# Designing a minibinder against an acyl-ACP thioesterase domain

An exposed β-strand edge poses a double problem: its backbone needs precisely aligned hydrogen-bond partners, while the uneven, largely nonpolar surface beside it needs side chains that fit. The target here, an acyl-ACP thioesterase domain-containing protein from Lactobacillaceae, presents such an edge to a 77-residue minibinder. Every structure and binding effect described is computed, not measured.

Target: MAAKQFSEFHTIPFYECDVNNNITIPMLINVLILASEHQNESLGVDQAALISKYGIGWVVISYSIKINQLPKNRDTVKMTTRGTSYNRYFAYREFWLHDEQGNELVKVESIWVLMDEEKRKITPMTPEIIAPYQSEKVKRVPRLPRPKIIKDLAEADSKKIPGSLQ

Starting binder: MEFFLDFSPAPDNSSKRVRALRLAALQLADSNPRIKAIREDGKDHVIAYLDDGTIIRMEYTEKDGPRFKVVEVRKAN

Here is the predicted structure of the unmutated complex.
Amino acid sequence: MAAKQFSEFHTIPFYECDVNNNITIPMLINVLILASEHQNESLGVDQAALISKYGIGWVVISYSIKINQLPKNRDTVKMTTRGTSYNRYFAYREFWLHDEQGNELVKVESIWVLMDEEKRKITPMTPEIIAPYQSEKVKRVPRLPRPKIIKDLAEADSKKIPGSLQ
Amino acid sequence: MEFFLDFSPAPDNSSKRVRALRLAALQLADSNPRIKAIREDGKDHVIAYLDDGTIIRMEYTEKDGPRFKVVEVRKAN
Repeated sequence: MAAKQFSEFHTIPFYECDVNNNITIPMLINVLILASEHQNESLGVDQAALISKYGIGWVVISYSIKINQLPKNRDTVKMTTRGTSYNRYFAYREFWLHDEQGNELVKVESIWVLMDEEKRKITPMTPEIIAPYQSEKVKRVPRLPRPKIIKDLAEADSKKIPGSLQ
Repeated sequence: MEFFLDFSPAPDNSSKRVRALRLAALQLADSNPRIKAIREDGKDHVIAYLDDGTIIRMEYTEKDGPRFKVVEVRKAN
């Protein structure tokens, strides 16, 4: 059984772009997250519903962003996302941008947690919330790719902190 | 171009402050292409990693708007 995938097209407006006509990184992340929220809406588990029903919301804790090429103002891109896998506390979500020829422009991998907004505590994956995505339950969610330059530094930091990243 | 953000869940966390911090970090990365990673360092700080191995510790403040203030620089070598 494969995790549910969601896609939609987006034509880059000028207000998402910098002076060089490229979408900015904050806007790129915003439109991709919006695409995931559209999937959540289609599945009946949008952020507003989760907060009103359970006092729980999704919080991203890590991104790995790979950019082969930034789209420009007036480009139309296909945004694709899926909640690929999860364990007790973490959900792994993938995002893609493709141009109209199907070339991959951007890949984002992300780790998310559910947070009780009142208690300010991470909560376990609730079956009612996670089941609609058909995500694969795994022992460990994938370790996000890291740029080469920070790989050795990040490993040194994690050795100083007990129970650090996998 | 690759970029990595790592935000540990903060124990004392307002949703508004966390979102502002994350947006400021994305904007910092967008404005500074030499930054390859940003990690949270407690409630009020981040550590930025540059492509030459330089490590910059910055304080996050919302005084006069969300921004980062450099507090320590460690160069490779």

Binder strand 1 initially pairs with target I61, Y63, I65 and I67. Helix 1 covers the target's T24, I25, P26 and I29, and the binder's other strands meet target P147, I149, I150, L153 and D157. Each candidate is made from the working design, the best so far, and compared with it.

## The helix contact at target I25

The first candidate is D30N. Binder D30 rests against target T24, I25 and P26 and hydrogen-bonds to the I25 backbone. The substitution is predicted to leave the binder about as sticky as before, and the working design stays. N30 makes the same contacts, suggesting that shape and hydrogen bonding matter more here than charge.

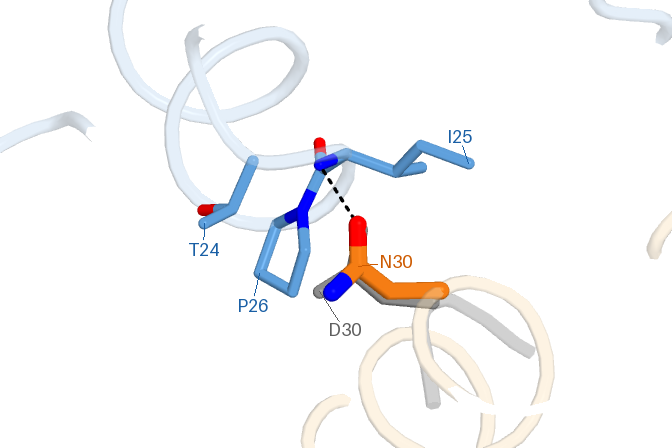
D30N beside target T24, I25 and P26, with the old side chain gray, the new one orange and target residues blue. Throughout, dashed lines are the polar contacts of just the one model drawn; the text follows the consensus of the predictions, so the two can differ.

## The pairing strand and neighboring loops

F4M replaces a binder ring lying among target Y63, S64, L144, R146 and P147. In the model, this variant may well bind less tightly than the working design, and it is dropped. M4 retains only L144 and R146. Binder L5 gains a backbone hydrogen bond to target S62, but the salt bridge from binder D12 to target R120 disappears. A flexible chain probably fills this broad site less well than a ring.

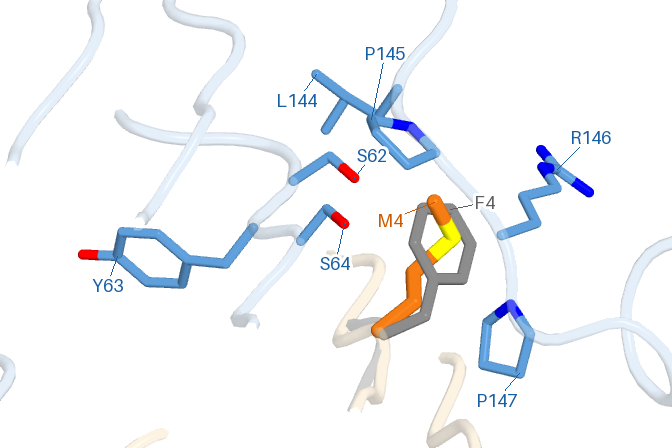
F4M with target S62, Y63, S64 and L144 through P147.

D51V changes a binder loop residue that only grazes target I149. With it, predicted binding appears far weaker, and it is set aside. No reliable pose emerges. So slight a contact cannot explain this, though aspartate often stabilizes turns and may support the binder's own fold.

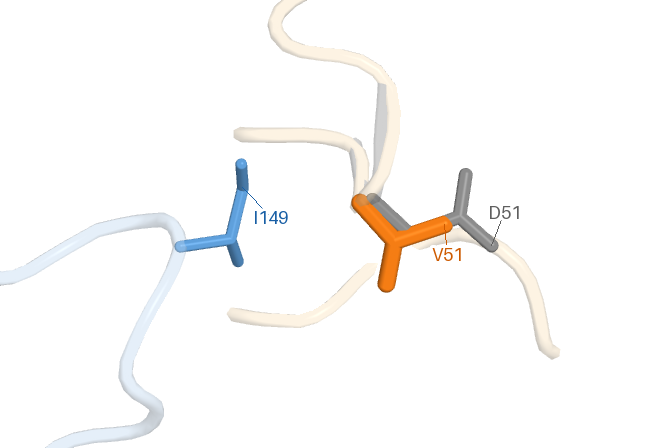
D51V near target I149, with the variant laid onto the earlier design's pose.

F4L returns to the ring between the target's Y63 and P147. Carrying it, the binder is expected to attach less firmly, so F4 stays. L4 touches target S64, L144 and R146 but misses Y63 and P147, and a shift in pose brings binder R39 near the like-charged target R146. As with methionine, hydrophobicity alone seems insufficient.

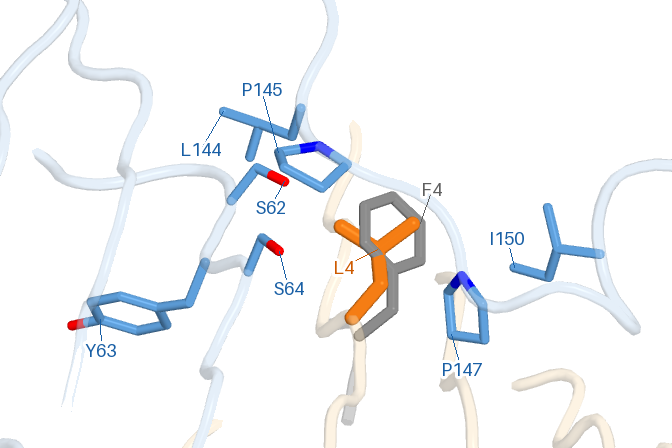
F4L with target S62, Y63, S64, L144, P145, P147 and I150.

P11M alters a binder loop proline that brushes target R120. The binder bearing it performs much like the working design in the prediction and does not replace it. M11 finds no lasting contact, and binder F4 loses target P147. The new side chain apparently has nothing to bury itself against.

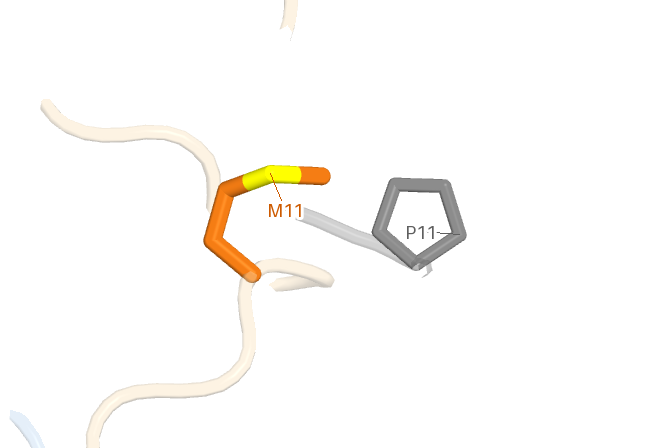
P11M, with the old binder laid onto the new pose and no target residue close enough to draw.

F3Y adds a hydroxyl to a binder residue that pairs with the backbone of target I65 and leans on its side chain. The computed verdict is strongly affinity-reducing, and F3 is retained. The variant has no dependable pose. Plausibly, the hydroxyl lacks room or a polar partner in these nonpolar surroundings.

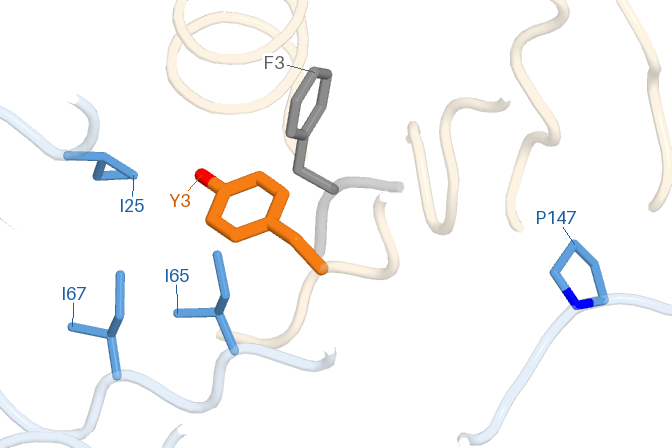
F3Y with target I25, I65, I67 and P147.

E2G removes a binder side chain that lightly touches target I65, K66 and P147. It makes the binder far less sticky in the prediction and is discarded. The complex cannot be modelled with confidence. Glycine is a poor strand former, so loosening of the pairing strand is a likelier cause than the loss of those marginal contacts.

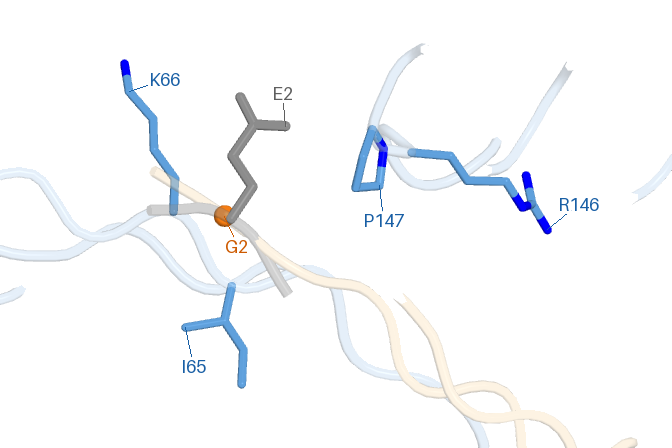
E2G with target I65, K66, R146 and P147.

## The helix face and the supporting sheet

M1I+L26I changes binder M1, which pairs with the backbone of target I67, and binder L26, which sits on target P26 and I29. By computation, the pair may well bind far less tightly, and neither substitution is kept. No convincing pose is found. Isoleucine's β-branch could fit poorly at either position, especially in the helix, but the effects cannot be separated.

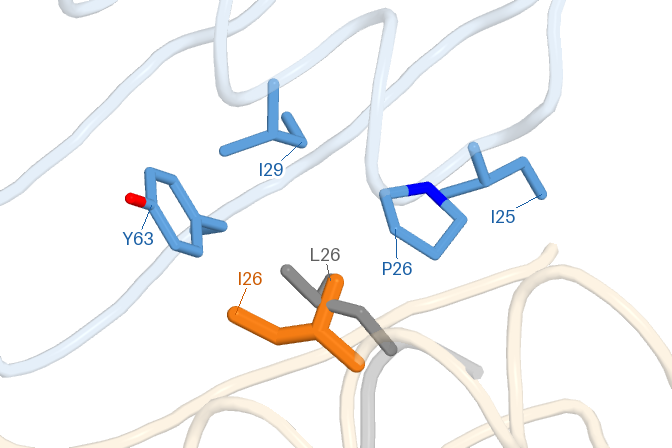
L26I with target I25, P26, I29 and Y63, the variant laid onto the earlier design's pose.

I55Y enlarges a residue in binder strand 4 that rests on target L153. With tyrosine, the modelled binder appears to hold less tightly, so I55 stays. The pose moves and Y55 has no consistent target contact. A compact aliphatic group probably meets this leucine better than a long ring with a polar tip.

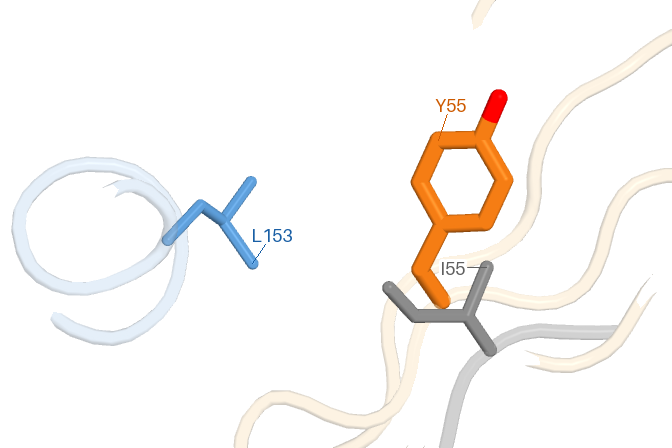
I55Y beside target L153.

D51L revisits the binder aspartate at the fringe of target I149. Carrying leucine, the binder is expected to attach far less firmly, and D51 remains. As with valine, the pose is uncertain. The two results suggest that this loop needs something aspartate supplies, perhaps polarity or turn geometry.

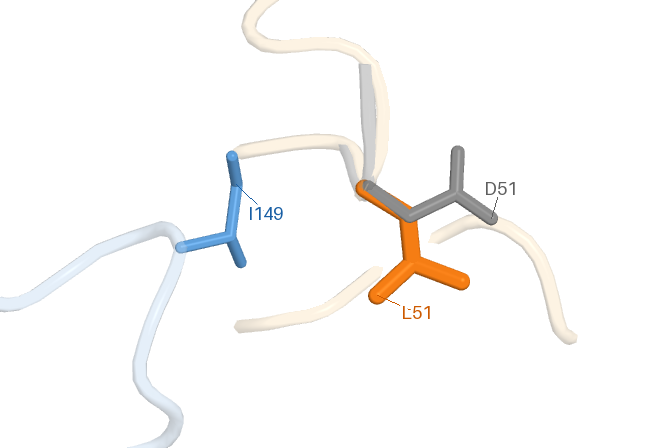
D51L near target I149, with the variant laid onto the earlier design's pose.

K36W replaces a lysine in binder strand 2 that lies against target P147 and I149. This candidate underperforms the working design in the prediction and is dropped. W36 keeps only P147, and the pose shifts. Binder A37 gains target P147 and binder F4 gains P145, but F4 loses Y63, L144 and R146, while binder R39 approaches target R146. The bulky indole seems to pry the neighboring interface out of place.

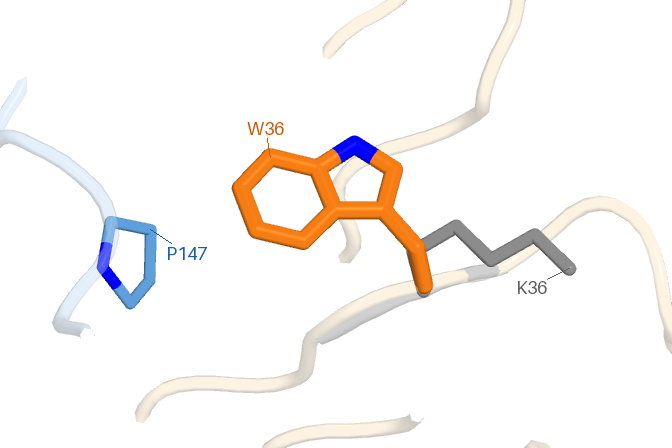
K36W beside target P147, with the old binder laid onto the new pose.

## Around target I61 and Y63

F7M changes a binder residue that both pairs with the backbone of target I61 and presses on its side chain. It is classed as affinity-enhancing by computation and becomes the working design. M7 keeps only the backbone bond. As the pose adjusts, binder R22 reaches target V60 and Y63 and hydrogen-bonds to Y63, while binder F4 loses Y63 and the salt bridge from binder D12 to target R120 opens. Removing the rigid ring may let helix 1 settle closer, outweighing those losses.

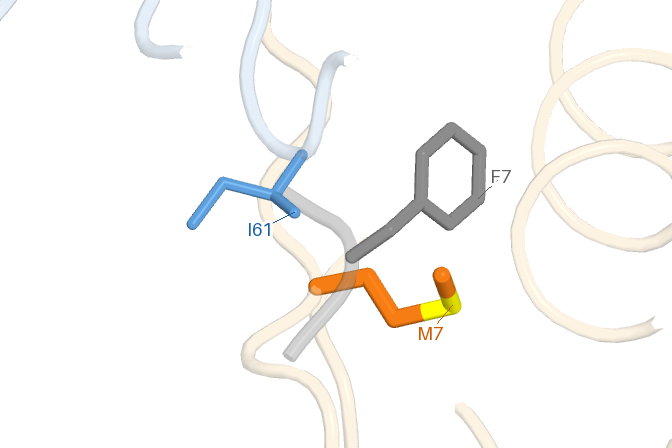
F7M beside target I61.

R22E reverses the charge of that binder arginine on target V60 and Y63. The substitution is predicted to make the binder stickier and joins F7M in the working design. E22 still touches and hydrogen-bonds to Y63 but leaves V60. These contacts do not explain the gain; possibly a long, positively charged side chain is costly on this nonpolar patch.

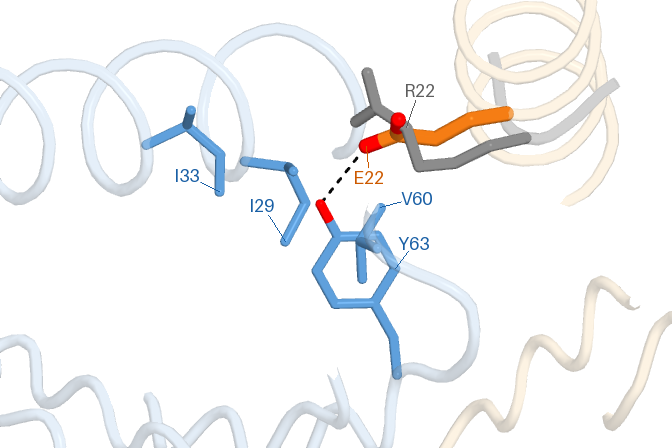
R22E with target I29, I33, V60 and Y63.

## The helix and strand flanks

L26V+R39H shortens binder L26, which covers target P26 and I29, and replaces binder R39, now only skimming target A156 and K159. The modelled variant may well bind far less tightly, and the working design stands. It adopts a different pose, with V26 against target Y89, F90 and I122 and H39 making no stable contact. Both candidates with a β-branched residue at binder position 26 fare badly, hinting that leucine matters, but each carries a second substitution.

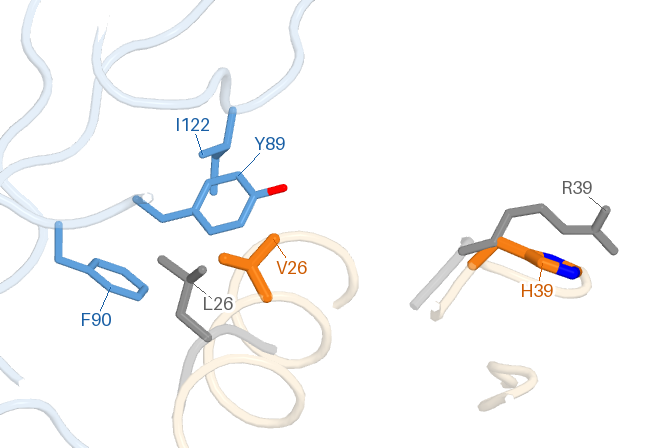
L26V+R39H with target Y89, F90 and I122, the old binder laid onto the new pose.

F4Y+E22M changes binder F4, now against target S64, L144, R146 and P147, and binder E22, hydrogen-bonded to target Y63. With both, the binder appears in the model to bind more tightly, and both are kept. Y4 contacts target L144, R146 and I150, while M22 spreads across V60, I61, S62 and Y63. Binder R19 gains a hydrogen bond to the target W58 backbone, and binder L26 reaches target Y63. Preserving a ring at position 4 while laying an uncharged chain along the strand is a plausible explanation, though neither substitution can be credited alone.

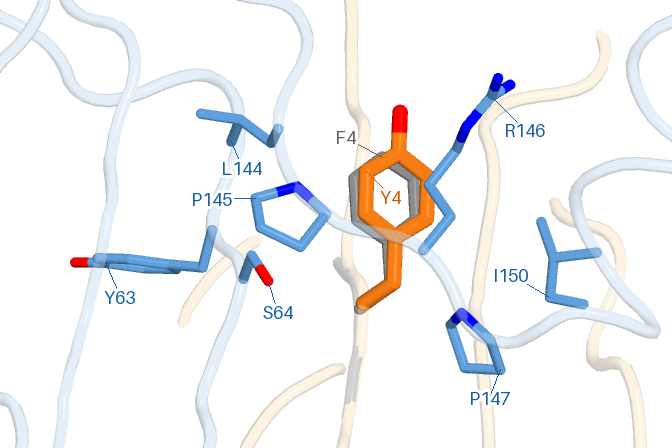
F4Y with target Y63, S64, L144 through P147 and I150.

## What the target asks of a binder

The best design overall carries F4Y+F7M+R22M relative to the start. It is predicted to bind far better, with a confidently modelled interface.

Final binder: MEFYLDMSPAPDNSSKRVRALMLAALQLADSNPRIKAIREDGKDHVIAYLDDGTIIRMEYTEKDGPRFKVVEVRKAN

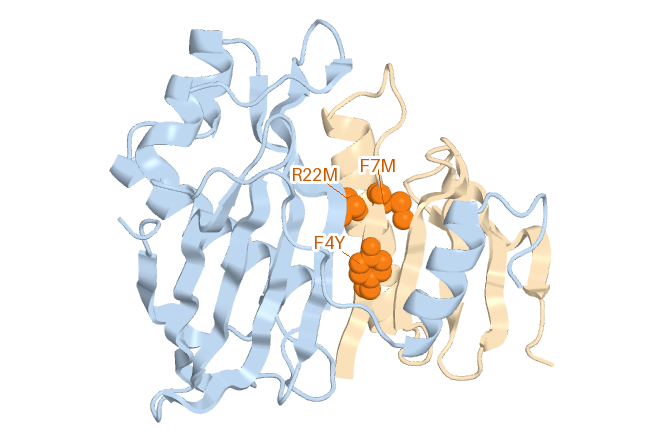
The final complex, with the target pale blue, the binder pale orange and side chains that differ from the start as orange spheres.

The predictions favor an intact pairing strand, with binder positions 1, 3, 5 and 7 bonded to the backbone of target I67, I65, Y63 and I61. They prefer phenylalanine to tyrosine at position 3, an aromatic ring at 4 beside target L144 and R146, and methionine to phenylalanine at 7.

On binder helix 1, the best model places methionine at 22 across target V60 through Y63 and leucine at 26 on target P26, I29 and Y63, although neither choice is tested alone. Position 30 accepts aspartate or asparagine as a partner for the target I25 backbone. Binder A37, Y49 and I55 cover target I150 and L153.

The predictions argue against glycine at binder position 2, tryptophan at 36, tyrosine at 55 and aliphatic replacements for D51. Binder E2 and D51 show that a residue can matter while hardly meeting the target. Conversely, the best design does without the starting salt bridges and tolerates binder R39 near target R146, suggesting that backbone pairing and well-fitted nonpolar packing carry this interface.